A minibinder against transcription elongation factor GreA

The starting design was a helical minibinder of 70 residues, directed at GreA from Bacillota. The target sequence may represent one domain of the protein.

Target sequence: MVRVTLSEASFNSLIKHLVKVEEEKKELIEKYFLEPSKERNEFEKLIEDYIKHIEQLVRNAKKTQNLDNRLPFVTIGSEVEVLDLSYQEVFKYRIVNPFQINIKEGDVSFLSPMGKSLLLKKVGDEIEVRAPGGVFFYKVKSIQLLQGEIE

Starting design: MKLSQKFINKAVLKIYELIEKGAKVEEIVSELRKMGLDNKEIKKIFAKFVLLHGKSEELEEEIEEYLEEN

Predicted structure:
């Protein structure tokens, strides 16, 4: 079993995140998925799988006092650099909960086509994103959890 | 297509804010034109907005229809 190393700050942030994401799941269902539907089932599967990955990460992680804020995969609240493979341009995005107040430039909803495609991806992964505006291809270049961002 | 990342993010945020205030297609397009965007650029920016924030297909169709007529 390969253990991931996390800073103490990142580890503590992820623990708090697990508690918060369970609450946000309920709020998102109430706001966006109140009626039983295929979309609700897809959301529940997405968020439950996400929670399991975060749980496994914190359960297996080795803590360090280094201030390394890198993460092994894309999370809600993480800052992600991607390379647009069609134009060879680098973009920096922050994955957010659409319930979040004060959406900022560069924010990406984890429920959007881009956000869903990035969630849980690792550095080096290439993704194909299908959206109404076309098909887009990206490569994950970096993943960081900036202190205080996952809240 | 050749717009800077900073400008693209600003325009996407503007669309987000207008939708949150209940703005209709005409107002959204008008505000983007005030930013100096032509119809081709507006289509690309709105496609980017949907990619990053995911909104209803209905609104997307309304924007495209409006741009064809106006």
């Amino acid at each position: 079993m390969v253990r991931v190393t996390l800073s103490e700050a990142s580890f503590n942030s992820l623990i708090k995140h697990l508690v918060k994401v369970e609450e946000e799941k309920k709020e998102l269902i109430e706001k966006y998925f109140l009626e039983p539907s295929k979309e609700r089932n897809e959301f529940e599967k997405l968020i439950e799988d996400y929670i399991k990955h975060i749980e496994q990460l914190v359960r297996n992680a080795k803590k360090t006092q280094n201030l390394d804020n890198r993460l092994p995969f894309v999370t809600i609240g993480s800052e992600v650099e991607v390379l647009d493979l069609s134009y060879q341009e680098v973009f920096k995005y922050r994955i957010v909960n659409p319930f979040q107040i004060n959406i900022k430039e560069g924010d990406v909803s984890f429920l959007s086509p881009m956000g869903k495609s990035l969630l849980l991806k690792k550095v080096g992964d290439e993704i194909e994103v299908r959206a109404p505006g076309g098909v887009f291809f990206y490569k994950v270049k970096s993943i960081q959890l900036l202190q205080g961002e996952i809240e | 297509m050749k717009l800077s990342q900073k400008f693209i993010n600003k325009a996407v945020l503007k669309i987000y804010e207008l939708i949150e205030k209940g703005a209709k297609v005409e107002e959204i397009v008008s505000e983007l034109r005030k930013m100096g965007l032509d119809n081709k650029e507006i289509k690309k920016i709105f496609a980017k907005f949907v990619l990053l924030h995911g909104k209803s297909e209905e609104l997307e169709e309304e924007i495209e229809e409006y741009l064809e007529e106006n």

The binder met the target through its first and third helices. On helix 1, Q5 lay against the target's F91, L13 against the loop formed by I103, K104 and E105, and Y16 against I103. On helix 3, V50 touched the target's P132 and H53 hydrogen-bonded to the backbone of D107. Between them, L51 and L52 rested among the target's Y93, V108, M114, V129 and F136, while their backbone formed hydrogen bonds with S109, S112 and M114.

All structures and effects on binding described here are a prediction model's estimates, and none was measured. Each variant added one mutation to the best design so far, called the current lead, and was compared with it. Mutations always refer to the binder.

1. M1D replaced the binder's first residue, a loop methionine with no lasting hold on the target. Modelled in the complex, the variant was seemingly no different as a binder, and the starting design remained the lead. The aspartate found no steady partner either, which probably explains why a new negative charge mattered so little.

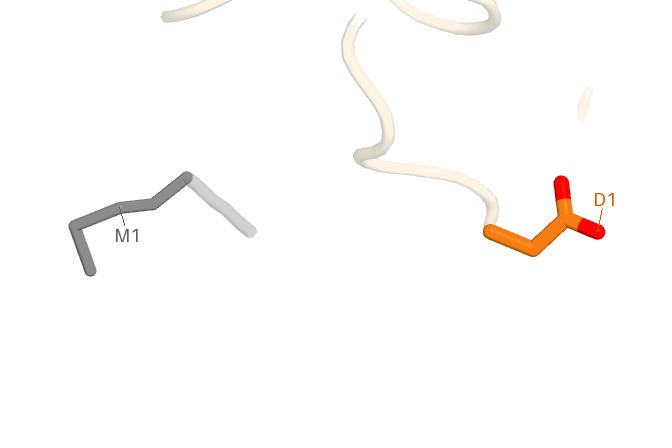
M1D, with the old binder laid onto the new pose, the old side chain in gray and the new in orange; target residues, blue in the close-ups, are too distant to be drawn here. These views use one predicted model apiece and draw its polar contacts as dashes; the text follows the consensus of the predictions, so the two can differ.

2. Y16M changed the helix 1 tyrosine that leaned against the target's I103. It was predicted to bind worse than the current lead and was dropped. The complex could not be placed with confidence, so no new contacts could be assigned. A broad, rigid ring may cover an isoleucine better than a flexible methionine can.

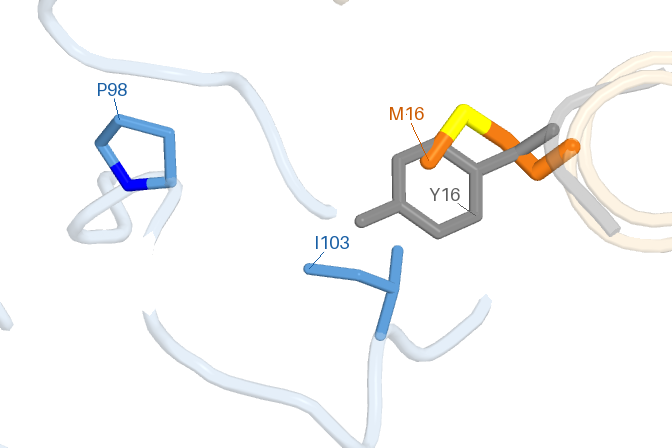
Y16M beside the target's P98 and I103.

3. L51I altered a helix 3 leucine that nestled against the target's M114, V129 and F136 and made backbone hydrogen bonds with S112 and M114. The predicted effect on binding was a loss, and leucine stayed. Again the model gave no reliable pose. Isoleucine has the same volume as leucine but branches closer to the main chain, where it might interfere with the close approach those hydrogen bonds require.

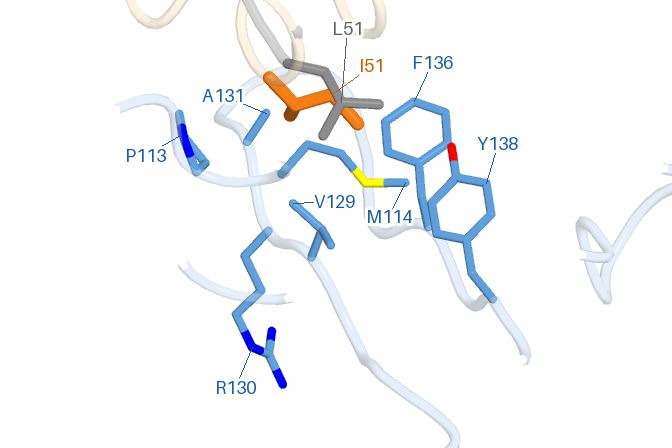
L51I with nearby target residues, including M114, V129 and F136.

4. N9F replaced a helix 1 asparagine that only grazed the target's Y93, E105 and G106. The modelled variant seemed to bind about as well as the lead and was not kept. The ring settled against all three residues and F91, and the binder's Q5 gained a hydrogen bond to the target's V90 backbone. These added contacts brought no evident benefit, perhaps because accommodating the ring carried a cost of its own.

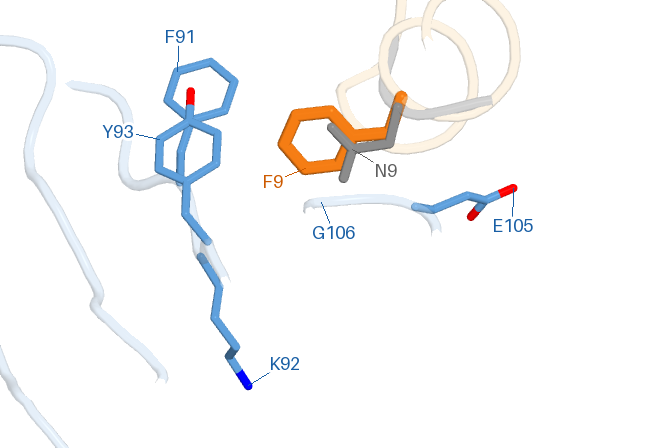
N9F among the target's F91, K92, Y93, E105 and G106.

5. N9L put leucine in place of the same asparagine, at the fringe of the target's Y93, E105 and G106. It was predicted to bind better and became the current lead. Leucine touched those residues just as lightly, and the binder's H53 stopped resting against the target's D107, so the contacts do not explain the gain. Leucine favors helices more than asparagine does and may have steadied helix 1.

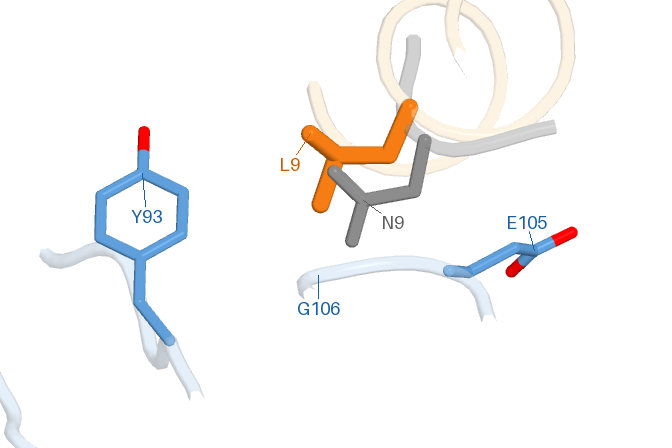
N9L near the target's Y93, E105 and G106.

6. Q5S shortened a helix 1 glutamine that, in the current lead, lay against the target's F91 and hydrogen-bonded to the V90 backbone. The computed verdict on binding was a gain, making Q5S+N9L the lead. Serine kept both interactions and added a hydrogen bond to the target's E89 involving the backbone. The binder's I8 now met the target's Y87 and F91, and L9 also reached F91. A shorter side chain probably let the helix sit closer to this strand while still bonding to its edge.

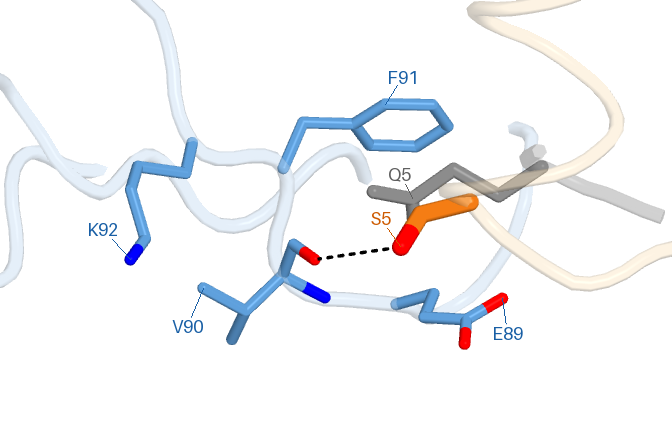
Q5S beside the target strand carrying E89, V90, F91 and K92.

7. L52M changed a helix 3 leucine that, in the current lead, touched the target's Y93 and M114 and made a backbone hydrogen bond with S112. In the model this variant was a much stronger binder, and Q5S+N9L+L52M became the lead. Methionine retained those contacts, reached G106, and restored two seen in the starting design: contact with V108 and a hydrogen bond between the two backbones at S109. Its longer, unbranched chain plausibly filled the hollow while leaving the main chain well placed, though the neighboring L51 lost touch with the target's V129 and Y138.

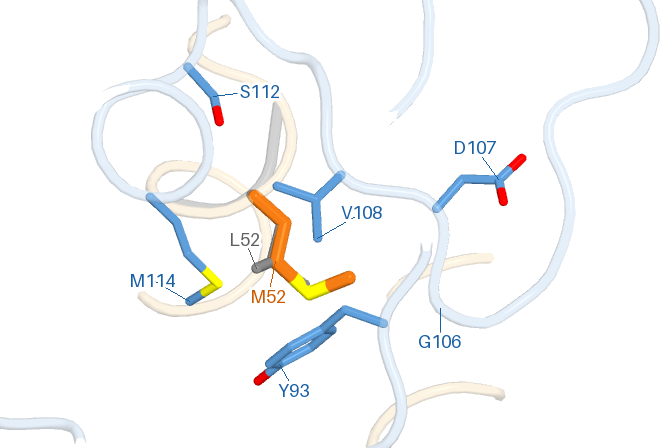
L52M with surrounding target residues, including Y93, G106, V108, S112 and M114.

8. L51Y replaced the leucine that now rested against the target's M114, A131 and F136, with its backbone still bonded to S112 and M114. Predicted binding was far worse than for the lead, and the mutation was discarded. As with isoleucine, no trustworthy pose emerged. Tyrosine may simply be too bulky, and the two results together suggest a site that is particular about shape.

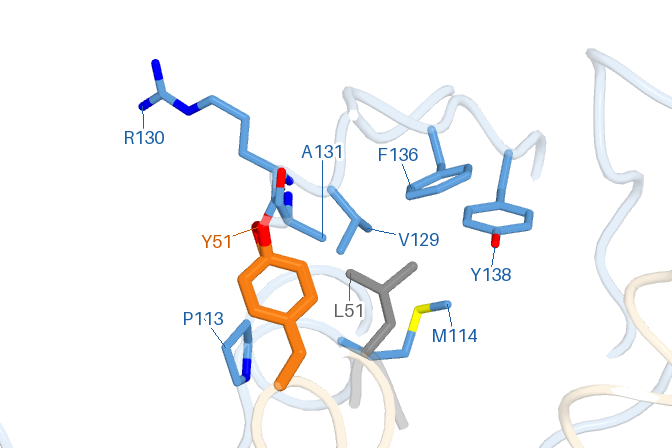
L51Y with nearby target residues, including M114, A131 and F136.

9. K48I removed a helix 3 lysine that formed a salt bridge with the target's D84, hydrogen-bonded to Y93 and lay along Y87 and F91. The prediction was a large loss of binding, so lysine stayed. Isoleucine held no stable contact, and new hydrogen bonds from the binder's K2 and S5 to the target's Y87 and E89 did not compensate. Lysine probably suits this spot because its long hydrocarbon stem can lie against the rings while its charged tip reaches polar partners.

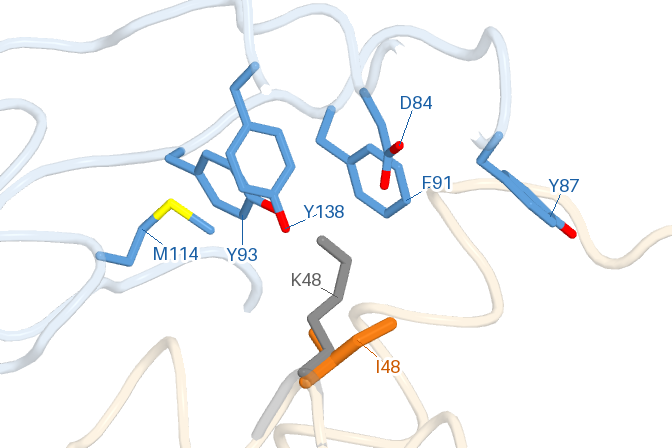
K48I with nearby target residues, including D84, Y87, F91 and Y93.

10. K10V changed a helix 1 lysine that only brushed the target's E105. The modelled variant appeared to be a weaker binder and was set aside. Valine brushed E105 too, so the contacts offer no explanation. Losing a positive charge near the glutamate could have contributed, as could valine's poor fit in helices.

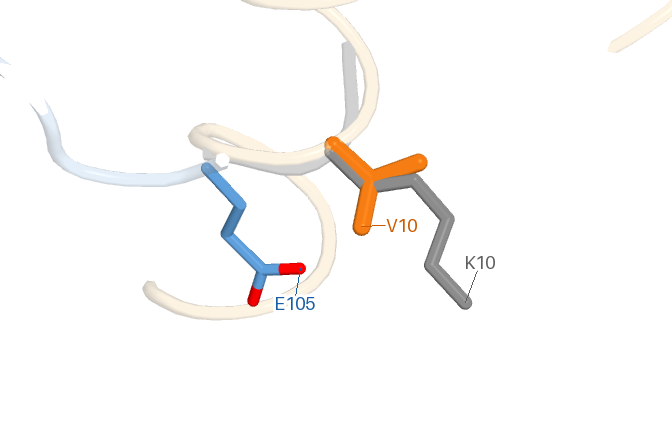
K10V near the target's E105.

11. L9F returned phenylalanine to position 9, where leucine now sat against the target's F91 and G106. It was computed to bind worse than the current lead, and leucine was retained. The ring touched F91, K92, Y93, E105 and G106, and the binder's E60 gained a hydrogen bond to the target's G133 backbone, but L13 lost contact with the target's K104. The larger side chain may have nudged helix 1 away from its best fit. This agrees with variants 4 and 5, in which phenylalanine only matched asparagine while leucine surpassed it.

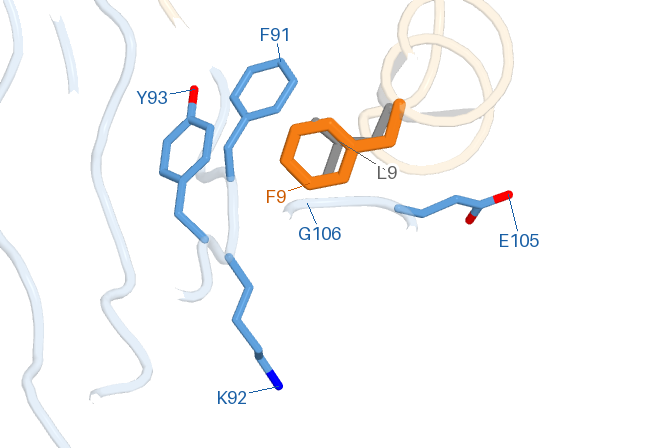
L9F among the target's F91, K92, Y93, E105 and G106.

12. V50Q replaced a helix 3 valine that, in the current lead, made only glancing contact with the target's P113. The expected effect on binding was a loss, and the lead stood. Glutamine made the same faint contact, and the binder's K44 gained a backbone hydrogen bond with the target's Y87. Nothing in these contacts accounts for the decline.

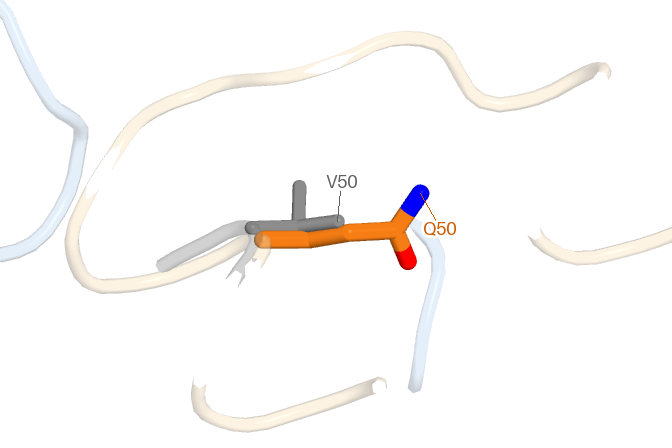
V50Q, with no target residue close enough to be drawn.

13. I8E introduced a charge where a helix 1 isoleucine rested against the target's Y87 and F91. In the model the variant was a much weaker binder, and it was not carried forward. Glutamate lost Y87 and scarcely reached F91. Elsewhere the binder's L51 and E60 picked up contacts with the target's V129 and P132. A carboxylate is a poor partner for aromatic faces, so the loss of hydrophobic contact is a likely cause.

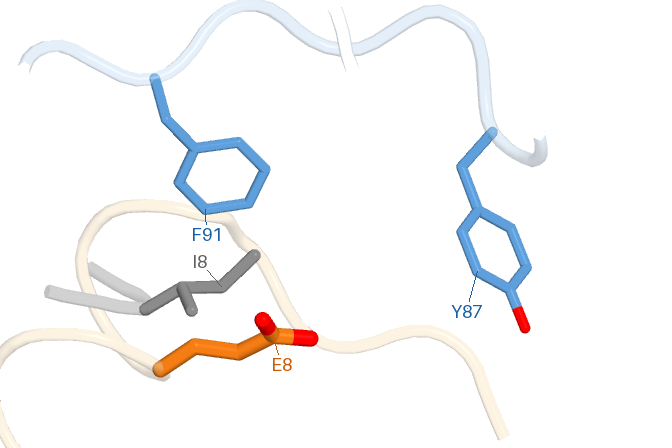
I8E beside the target's Y87 and F91.

14. I8M offered the same two target rings, Y87 and F91, a methionine in place of isoleucine. It was predicted to bind far worse than the lead, and isoleucine stayed. Methionine kept F91, but both it and the binder's K44 lost contact with Y87. New contacts from S5 to the target's E89 and from L51 to V129 did not make up for this. Since both replacements at position 8 gave up Y87, a shape that spans the two rings seems to matter beyond hydrophobicity alone.

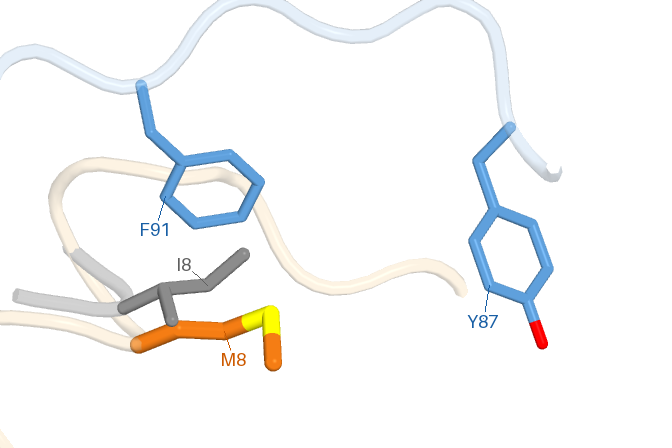
I8M beside the target's Y87 and F91.

15. S5Y enlarged the serine that touched the target's F91 and hydrogen-bonded to the V90 backbone. The predicted result for binding was a loss, leaving the lead unchanged. Tyrosine lay against E89 and F91, but the bond to V90 was gone. Its hydroxyl probably sits too far from the helix to take over serine's role.

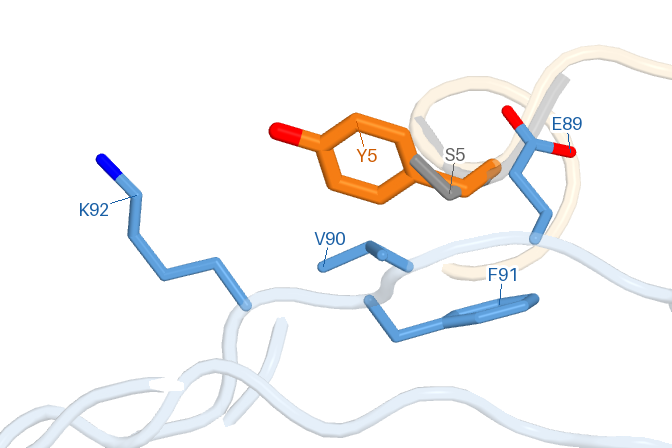
S5Y beside the target's E89, V90, F91 and K92.

16. S5M exchanged that same serine, with its F91 contact and V90 hydrogen bond, for methionine. The modelled variant seemed a much weaker binder and was dropped. Methionine met the target's Y87 and F91 but made no bond to V90. The binder's I8 and L9 both lost F91, and L9 also lost G106, although V50 and L51 gained the target's P132 and V129. Methionine apparently displaced its neighbors from F91. Across the series, the two residues that bonded to V90, glutamine and serine, show the value of a polar group here, with the shorter serine seeming to leave the most room for the helix.

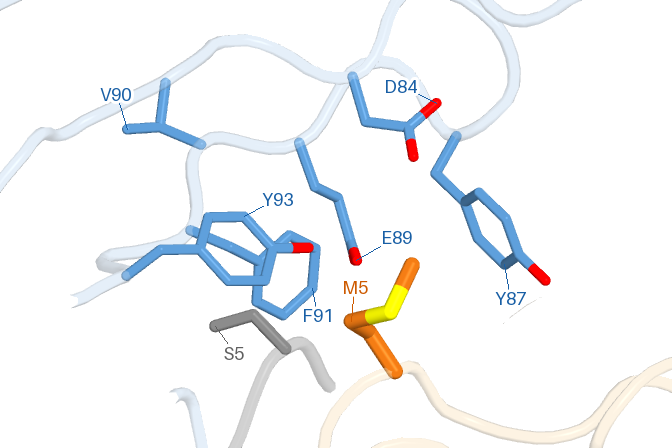
S5M with nearby target residues, including Y87, V90 and F91.

The best design overall was Q5S+N9L+L52M. It was predicted to bind far better than the starting design, with a confidently modelled interface.

Final design: MKLSSKFILKAVLKIYELIEKGAKVEEIVSELRKMGLDNKEIKKIFAKFVLMHGKSEELEEEIEEYLEEN

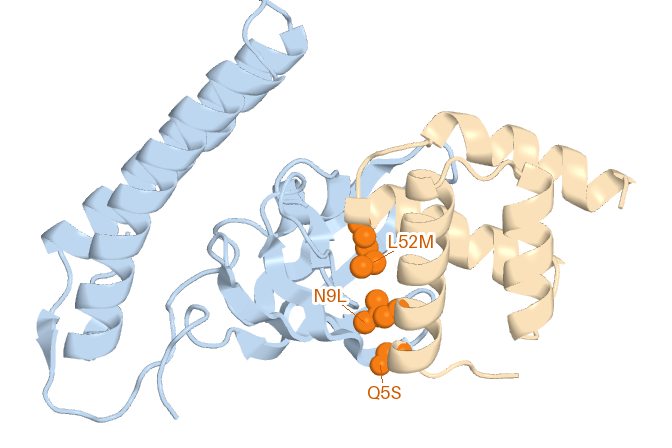
The final complex, with the target in pale blue, the binder in pale orange and the side chains changed by Q5S+N9L+L52M as orange spheres.

The predictions favor a binder that covers the target's aromatic patch of Y87, F91 and Y93 and anchors its own backbone at S109, S112 and M114. On helix 1, they favor a small hydrogen-bonding serine at position 5 for the V90 backbone, isoleucine at 8 to span Y87 and F91, leucine at 9, and tyrosine at 16 against I103. On helix 3, they favor lysine at 48 to reach D84 and Y93, leucine at 51 against M114 and F136, and methionine at 52 among Y93, G106, V108 and M114. The binder's K10 and V50 were also preferred to the one alternative tried for each, despite little contact. The final model further placed the binder's L13 against the target's I103 loop and K44 at S86 and Y87, with salt bridges from K2 to E89 and K6 to E105, though none of these binder positions was varied.

The predictions argue against bulky residues at 5, a ring in place of leucine at 9, glutamate or methionine at 8, methionine at 16, a short hydrophobic residue at 48, and isoleucine or tyrosine at 51. On this modelled surface, a side chain that fit and left its neighbors in place tended to do better than one that simply touched more of the target.